The binder covers a mostly helical surface of its target, an interleukin family protein from the amphibian group Batrachia. This patch, which takes in a stretch of loop, mixes acidic side chains with lysines and nonpolar residues. The binder is a nanobody that meets it mainly through the CDR3 loop. All structures and binding effects described here are computed predictions, not measurements.

Target sequence: MMRCLCLLPAILAISVTADFGRPAADPEEGCAHVSSVFPSMLRELRNTFDKVKDYFQMKDNNLDTILLRDDLLEDFKGQLGCHSVSEMLRFYLDEVLPKANSQNKSIEQTVNFIGNTLFELRHMLKRCHRFLACEKRTKTIRQIKETYSKMEDNGINKAMGEFDIFIDYIEEYLMSKKR

Starting nanobody: QVQLVESGGGLVQAGGSLRLSCAVSGRTDRVQAMGWFRQAPGKEREFVAGIGTSDDSTYVADSAKGRFTISRDNAKNSVYLQMDSLKPEDTALYYCAAWIHDLKYYLRTAAYYNYWGQGTQVTVSS

Numbering runs sequentially along each chain rather than by an antibody scheme. Each variant is made from, and compared with, the best design so far, called the parent.

Problem. Binder L103, in CDR3, only grazes target K53 and Q57. Is predicted binding enhanced by L to A at position 103?

Solution. No, diminished. The variant cannot be placed on the target with confidence. Such light contacts do not explain the loss, though leucine may help shape the loop.

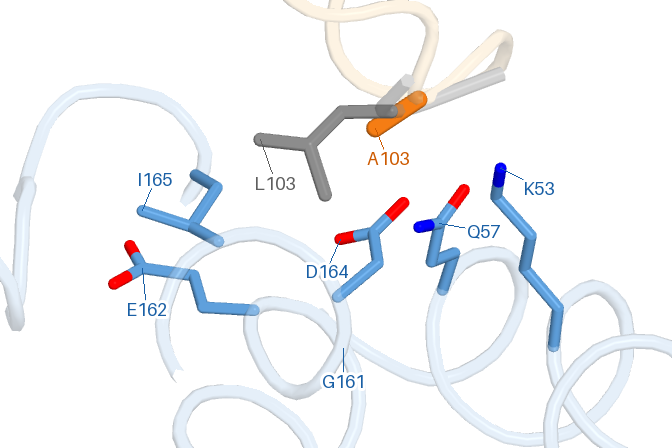
L to A at position 103 near target K53, Q57, D164 and I165, with the old side chain gray, the new one orange and target residues blue. In every panel, a dashed line is a polar contact in that particular model; the text follows the consensus of the predictions, so the two can differ.

Problem. Binder T109, in CDR3, just brushes target L63. Does T to A at position 109 leave the target bound more firmly in the model?

Solution. Yes, the prediction is firmer binding. A109 rests against L63, and binder L103 gains contact with target D164. A small nonpolar side chain probably suits the leucine better than a hydroxyl-bearing one. This variant becomes the parent.

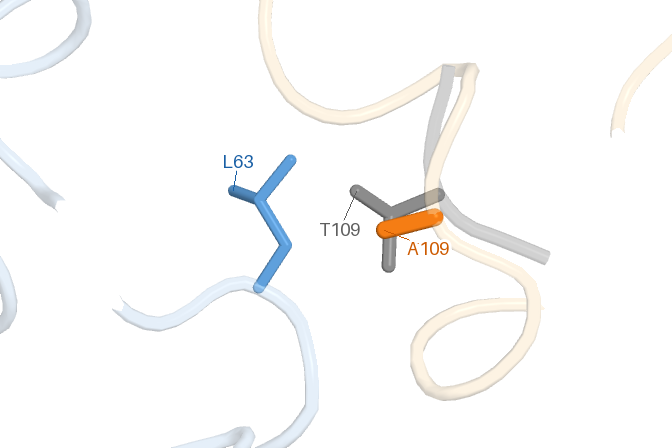
T to A at position 109, beside target L63.

Problem. Binder Y112, in CDR3, lies against target I66 and E162 and hydrogen-bonds to K158 and E162. Is predicted binding preserved with Y to V at position 112?

Solution. No, it is greatly reduced, and no reliable binding arrangement emerges. Valine probably lacks the reach for this site, and its side chain cannot hydrogen-bond.

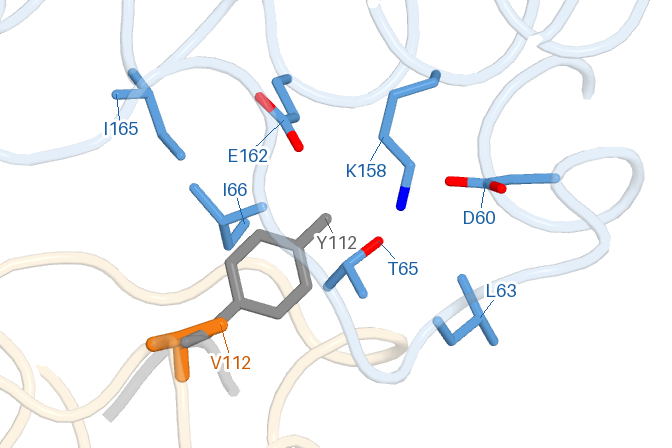
Y to V at position 112, with target I66, K158, E162 and I165.

Problem. Binder Y106, in CDR3, nestles against target Q57, D60, L63 and G161 and hydrogen-bonds to D60. Sort Y to A at position 106 by its predicted effect: stronger binder, weaker binder or no change.

Solution. Weaker binder, by a wide predicted margin. Its position on the target becomes uncertain. A methyl group presumably replaces neither the ring's broad surface nor its hydroxyl.

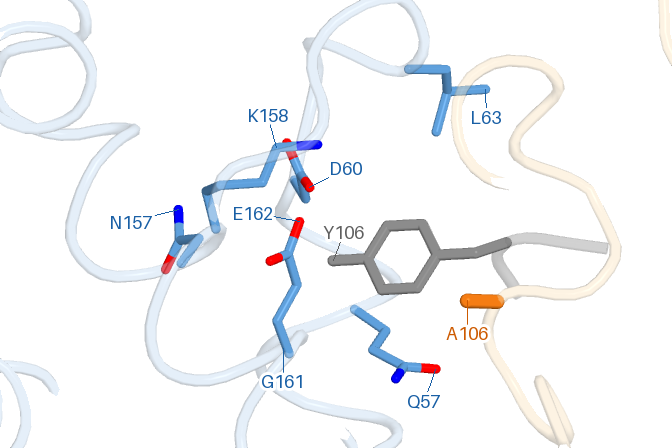
Y to A at position 106, with target Q57, D60, L63 and G161.

Problem. Binder R108, in CDR3, leans on target L63. True or false: R to S at position 108 would outperform the parent in predicted binding.

Solution. False, it is predicted to fall far short, with no dependable model of the complex. Arginine's long hydrocarbon stem may cover L63 as serine cannot, though that contact alone hardly explains so large a loss.

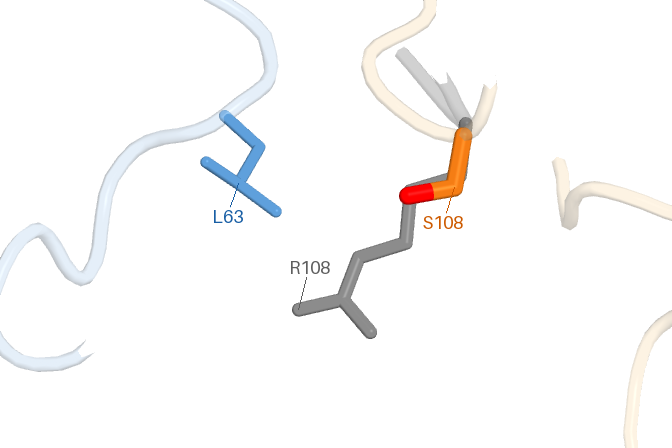
R to S at position 108, beside target L63.

Problem. Binder Y112 still touches target I66 and E162, with hydrogen bonds to K158 and E162. Is modelled binding enhanced by Y to L at position 112?

Solution. No, it is sharply diminished in the model, and the binder's placement is in doubt. Leucine is larger than valine yet also does badly, suggesting that nonpolar bulk cannot stand in for a flat ring with a polar tip.

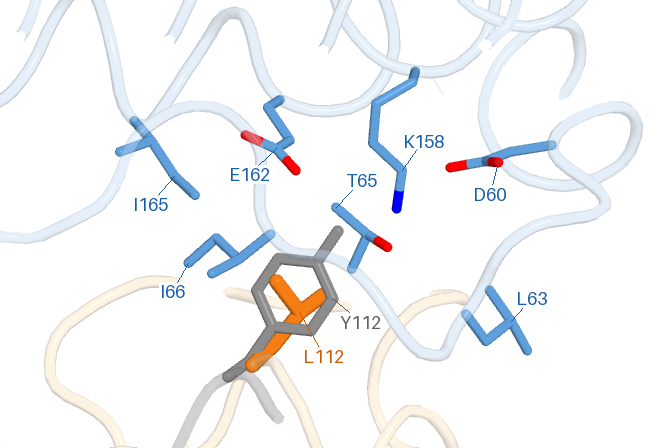
Y to L at position 112, with target I66, K158, E162 and I165.

Problem. Binder K104, in CDR3, forms a salt bridge with target D54. With K to R at position 104, is the target expected to be held more firmly?

Solution. Yes, the expected hold is firmer. R104 bridges to both D50 and D54 and lies along target K53, despite their like charges. Binder D102 gains a salt bridge with K53, while binder L103 loses contact with target D164 and I165. Arginine's broad charged end probably spans the aspartates better than lysine's amine. This variant becomes the parent.

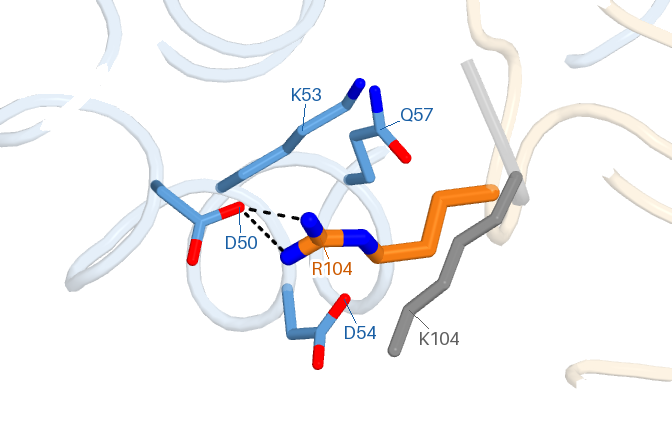
K to R at position 104, with target D50, K53 and D54.

Problem. Binder A111, in CDR3, skims the target loop from L63 to I66. Is predicted binding preserved with A to P at position 111?

Solution. Yes, essentially preserved. P111 settles against target D64, so the site seems to tolerate a rigid ring without profiting from it. The parent keeps its alanine.

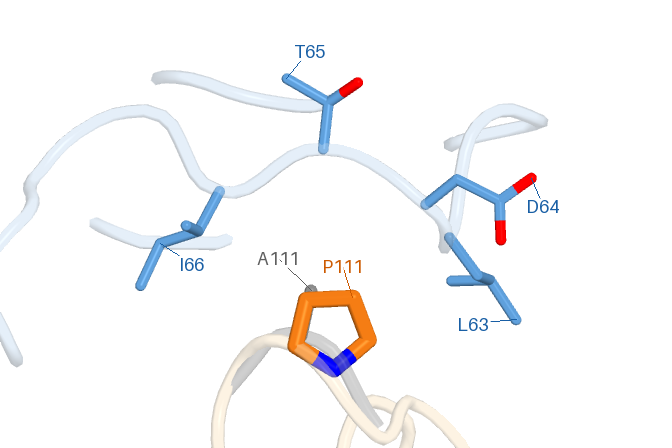
A to P at position 111, beside target L63, D64, T65 and I66.

Problem. In this parent, binder Y112 contacts target I66, E162 and I165 and hydrogen-bonds to K158 and E162. Is Y to H at position 112 predicted to bind more strongly, more weakly or the same?

Solution. Much more weakly, in the prediction. H112 still touches I66 and E162, and binder Y106 gains contact with E162, but the hydrogen bonds and the contact with I165 disappear. Histidine is aromatic and polar, yet probably too short to reach tyrosine's partners.

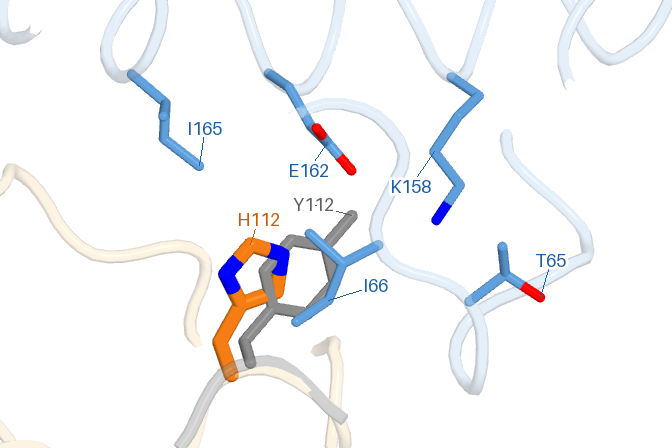
Y to H at position 112, with target I66, K158, E162 and I165.

Problem. Binder R104 pairs with target D50 and D54 and runs alongside K53. True or false: R to G at position 104 would beat the parent in computed binding.

Solution. False, its computed binding is far poorer. The binder shifts, and G104 makes a backbone hydrogen bond to target D168. Binder D102 loses its bonds to target K53, and binder H101 leaves target I165. New contacts, including binder L103 with target R46, do not compensate. A long, positive side chain here probably anchors the loop.

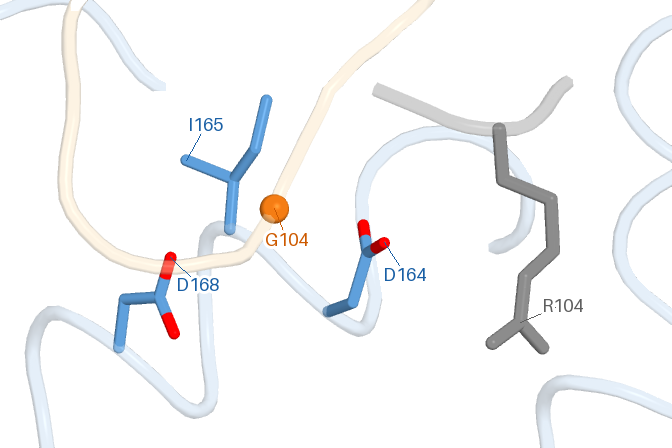
R to G at position 104, with the old binder laid onto the new pose near target D164, I165 and D168.

Problem. Binder W99, in CDR3, makes only glancing contact with target D70. Is predicted binding enhanced by W to G at position 99?

Solution. Yes, the predicted gain is large. G99 has no lasting contact with the target. Binder A111 now rests on target I66, while binder N114 loses a hydrogen bond to D70. These changes do not explain the size of the gain, but removing the bulky ring may let CDR3 settle better. This variant becomes the parent.

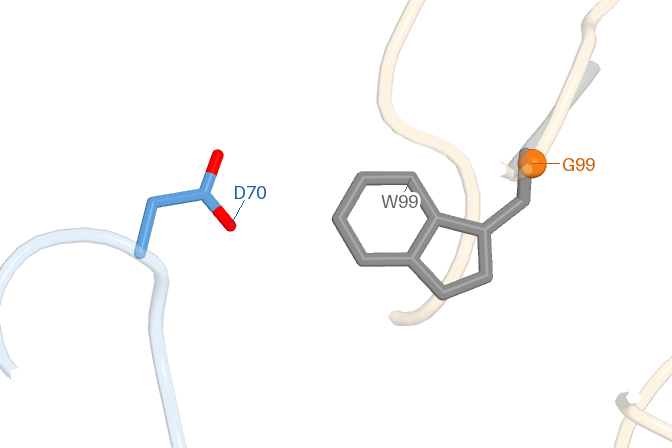
W to G at position 99, near target D70.

Problem. Binder Y106 retains its contacts with target Q57, D60, L63 and G161, including the hydrogen bond to D60. Does Y to N at position 106 give a firmer modelled grip?

Solution. No, the modelled grip is much looser. N106 keeps only Q57, touching it and making a backbone hydrogen bond. Asparagine is polar but apparently too small to span the site.

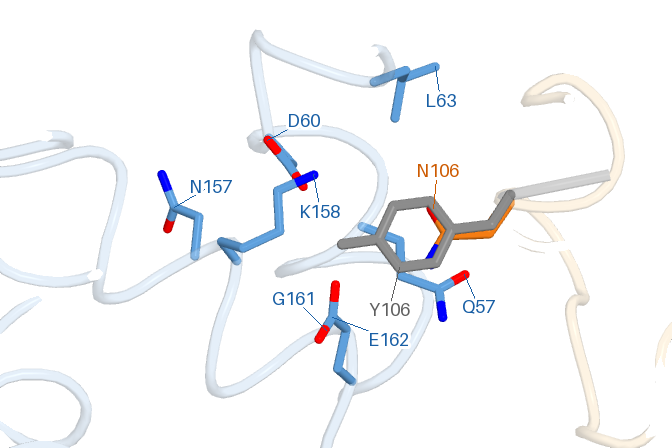
Y to N at position 106, with target Q57, D60, L63 and G161.

Problem. Binder Y106 stretches between target Q57, D60, L63 and G161. Is predicted binding preserved with Y to S at position 106?

Solution. No, it is heavily reduced. S106 touches only Q57, hydrogen-bonding through both backbone and side chain. Binder R104 gains a backbone bond to Q57 and binder L103 meets target I165, but binder R108 leaves target L63. A hydroxyl seems insufficient without the ring that carries it across the site.

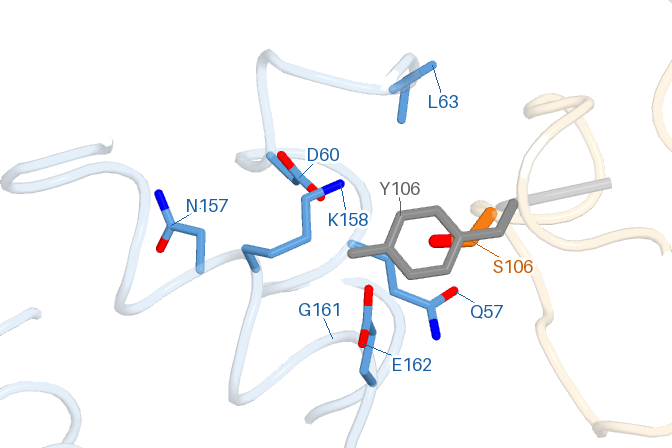
Y to S at position 106, with target Q57, D60, L63 and G161.

Problem. Binder Y112 sits against target I66, E162 and I165, hydrogen-bonded to K158 and E162. Which predicted bin fits Y to N at position 112: stronger binder, weaker binder or no change?

Solution. A far weaker binder is predicted. N112 merely brushes I66 and I165, and the hydrogen bonds are gone, though binder Y105 gains contact with target L63. Like the other replacements here, asparagine probably cannot supply both surface and polar reach.

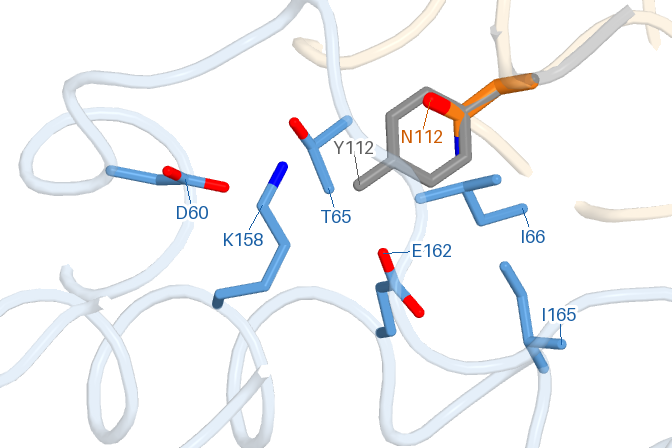
Y to N at position 112, with target I66, K158, E162 and I165.

Problem. Binder V31, in CDR1, has no persistent contact with the target. True or false: V to I at position 31 would outperform the parent in predicted binding.

Solution. False, the two are predicted to roughly tie. I31 also makes no steady contact, so its extra carbon presumably has nothing on the target to engage. The parent stays.

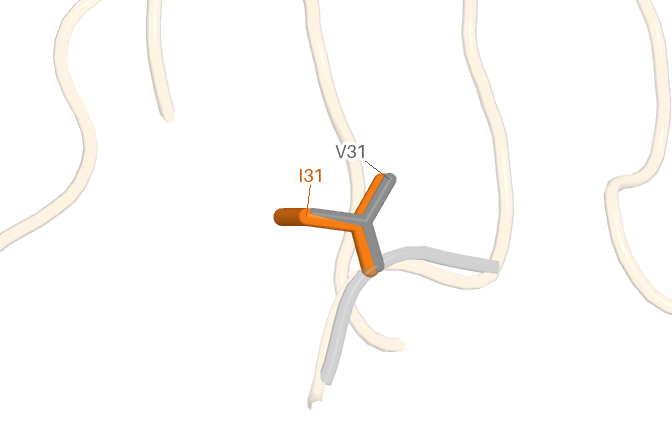
V to I at position 31, with no target residue close enough to be drawn.

The best design carries three mutations: T to A at position 109, K to R at position 104 and W to G at position 99. It is predicted to bind far better than the starting nanobody, with a confidently modelled interface.

Final nanobody: QVQLVESGGGLVQAGGSLRLSCAVSGRTDRVQAMGWFRQAPGKEREFVAGIGTSDDSTYVADSAKGRFTISRDNAKNSVYLQMDSLKPEDTALYYCAAGIHDLRYYLRAAAYYNYWGQGTQVTVSS

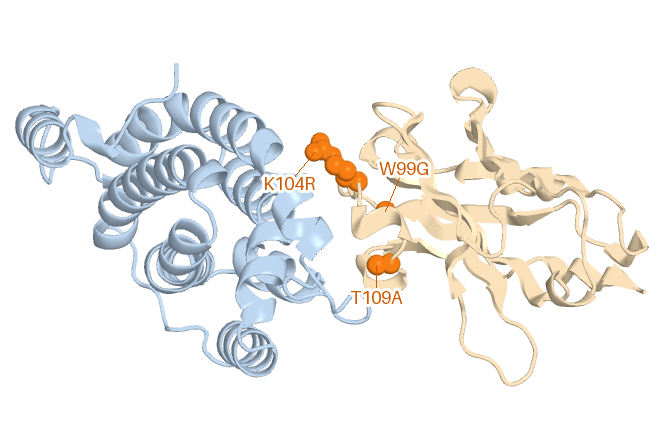
The whole final complex, with the target pale blue, the binder pale orange and the side chains that differ from the start as orange spheres.

Against this target, the predictions favor a CDR3 built around tyrosines at 106 and 112. Binder Y106 spans target Q57, D60, L63 and G161, while binder Y112 covers target I66 and I165 and hydrogen-bonds to K158 and E162. They also favor arginine at 104 facing target D50 and D54, arginine at 108 and alanine at 109 against target L63, leucine over alanine at 103, and glycine over tryptophan at 99. Position 111 accepts alanine or proline.

Binder H101 against target I165, D168 and Y169, binder D102 bonded to target K53, and binder Y105 against target Q57 and M58 complete the modelled interface, though none is tested by mutation. The predictions argue most strongly against trading either Y106 or Y112 for a smaller side chain, polar or nonpolar, and against stripping away the long side chains at 104 and 108.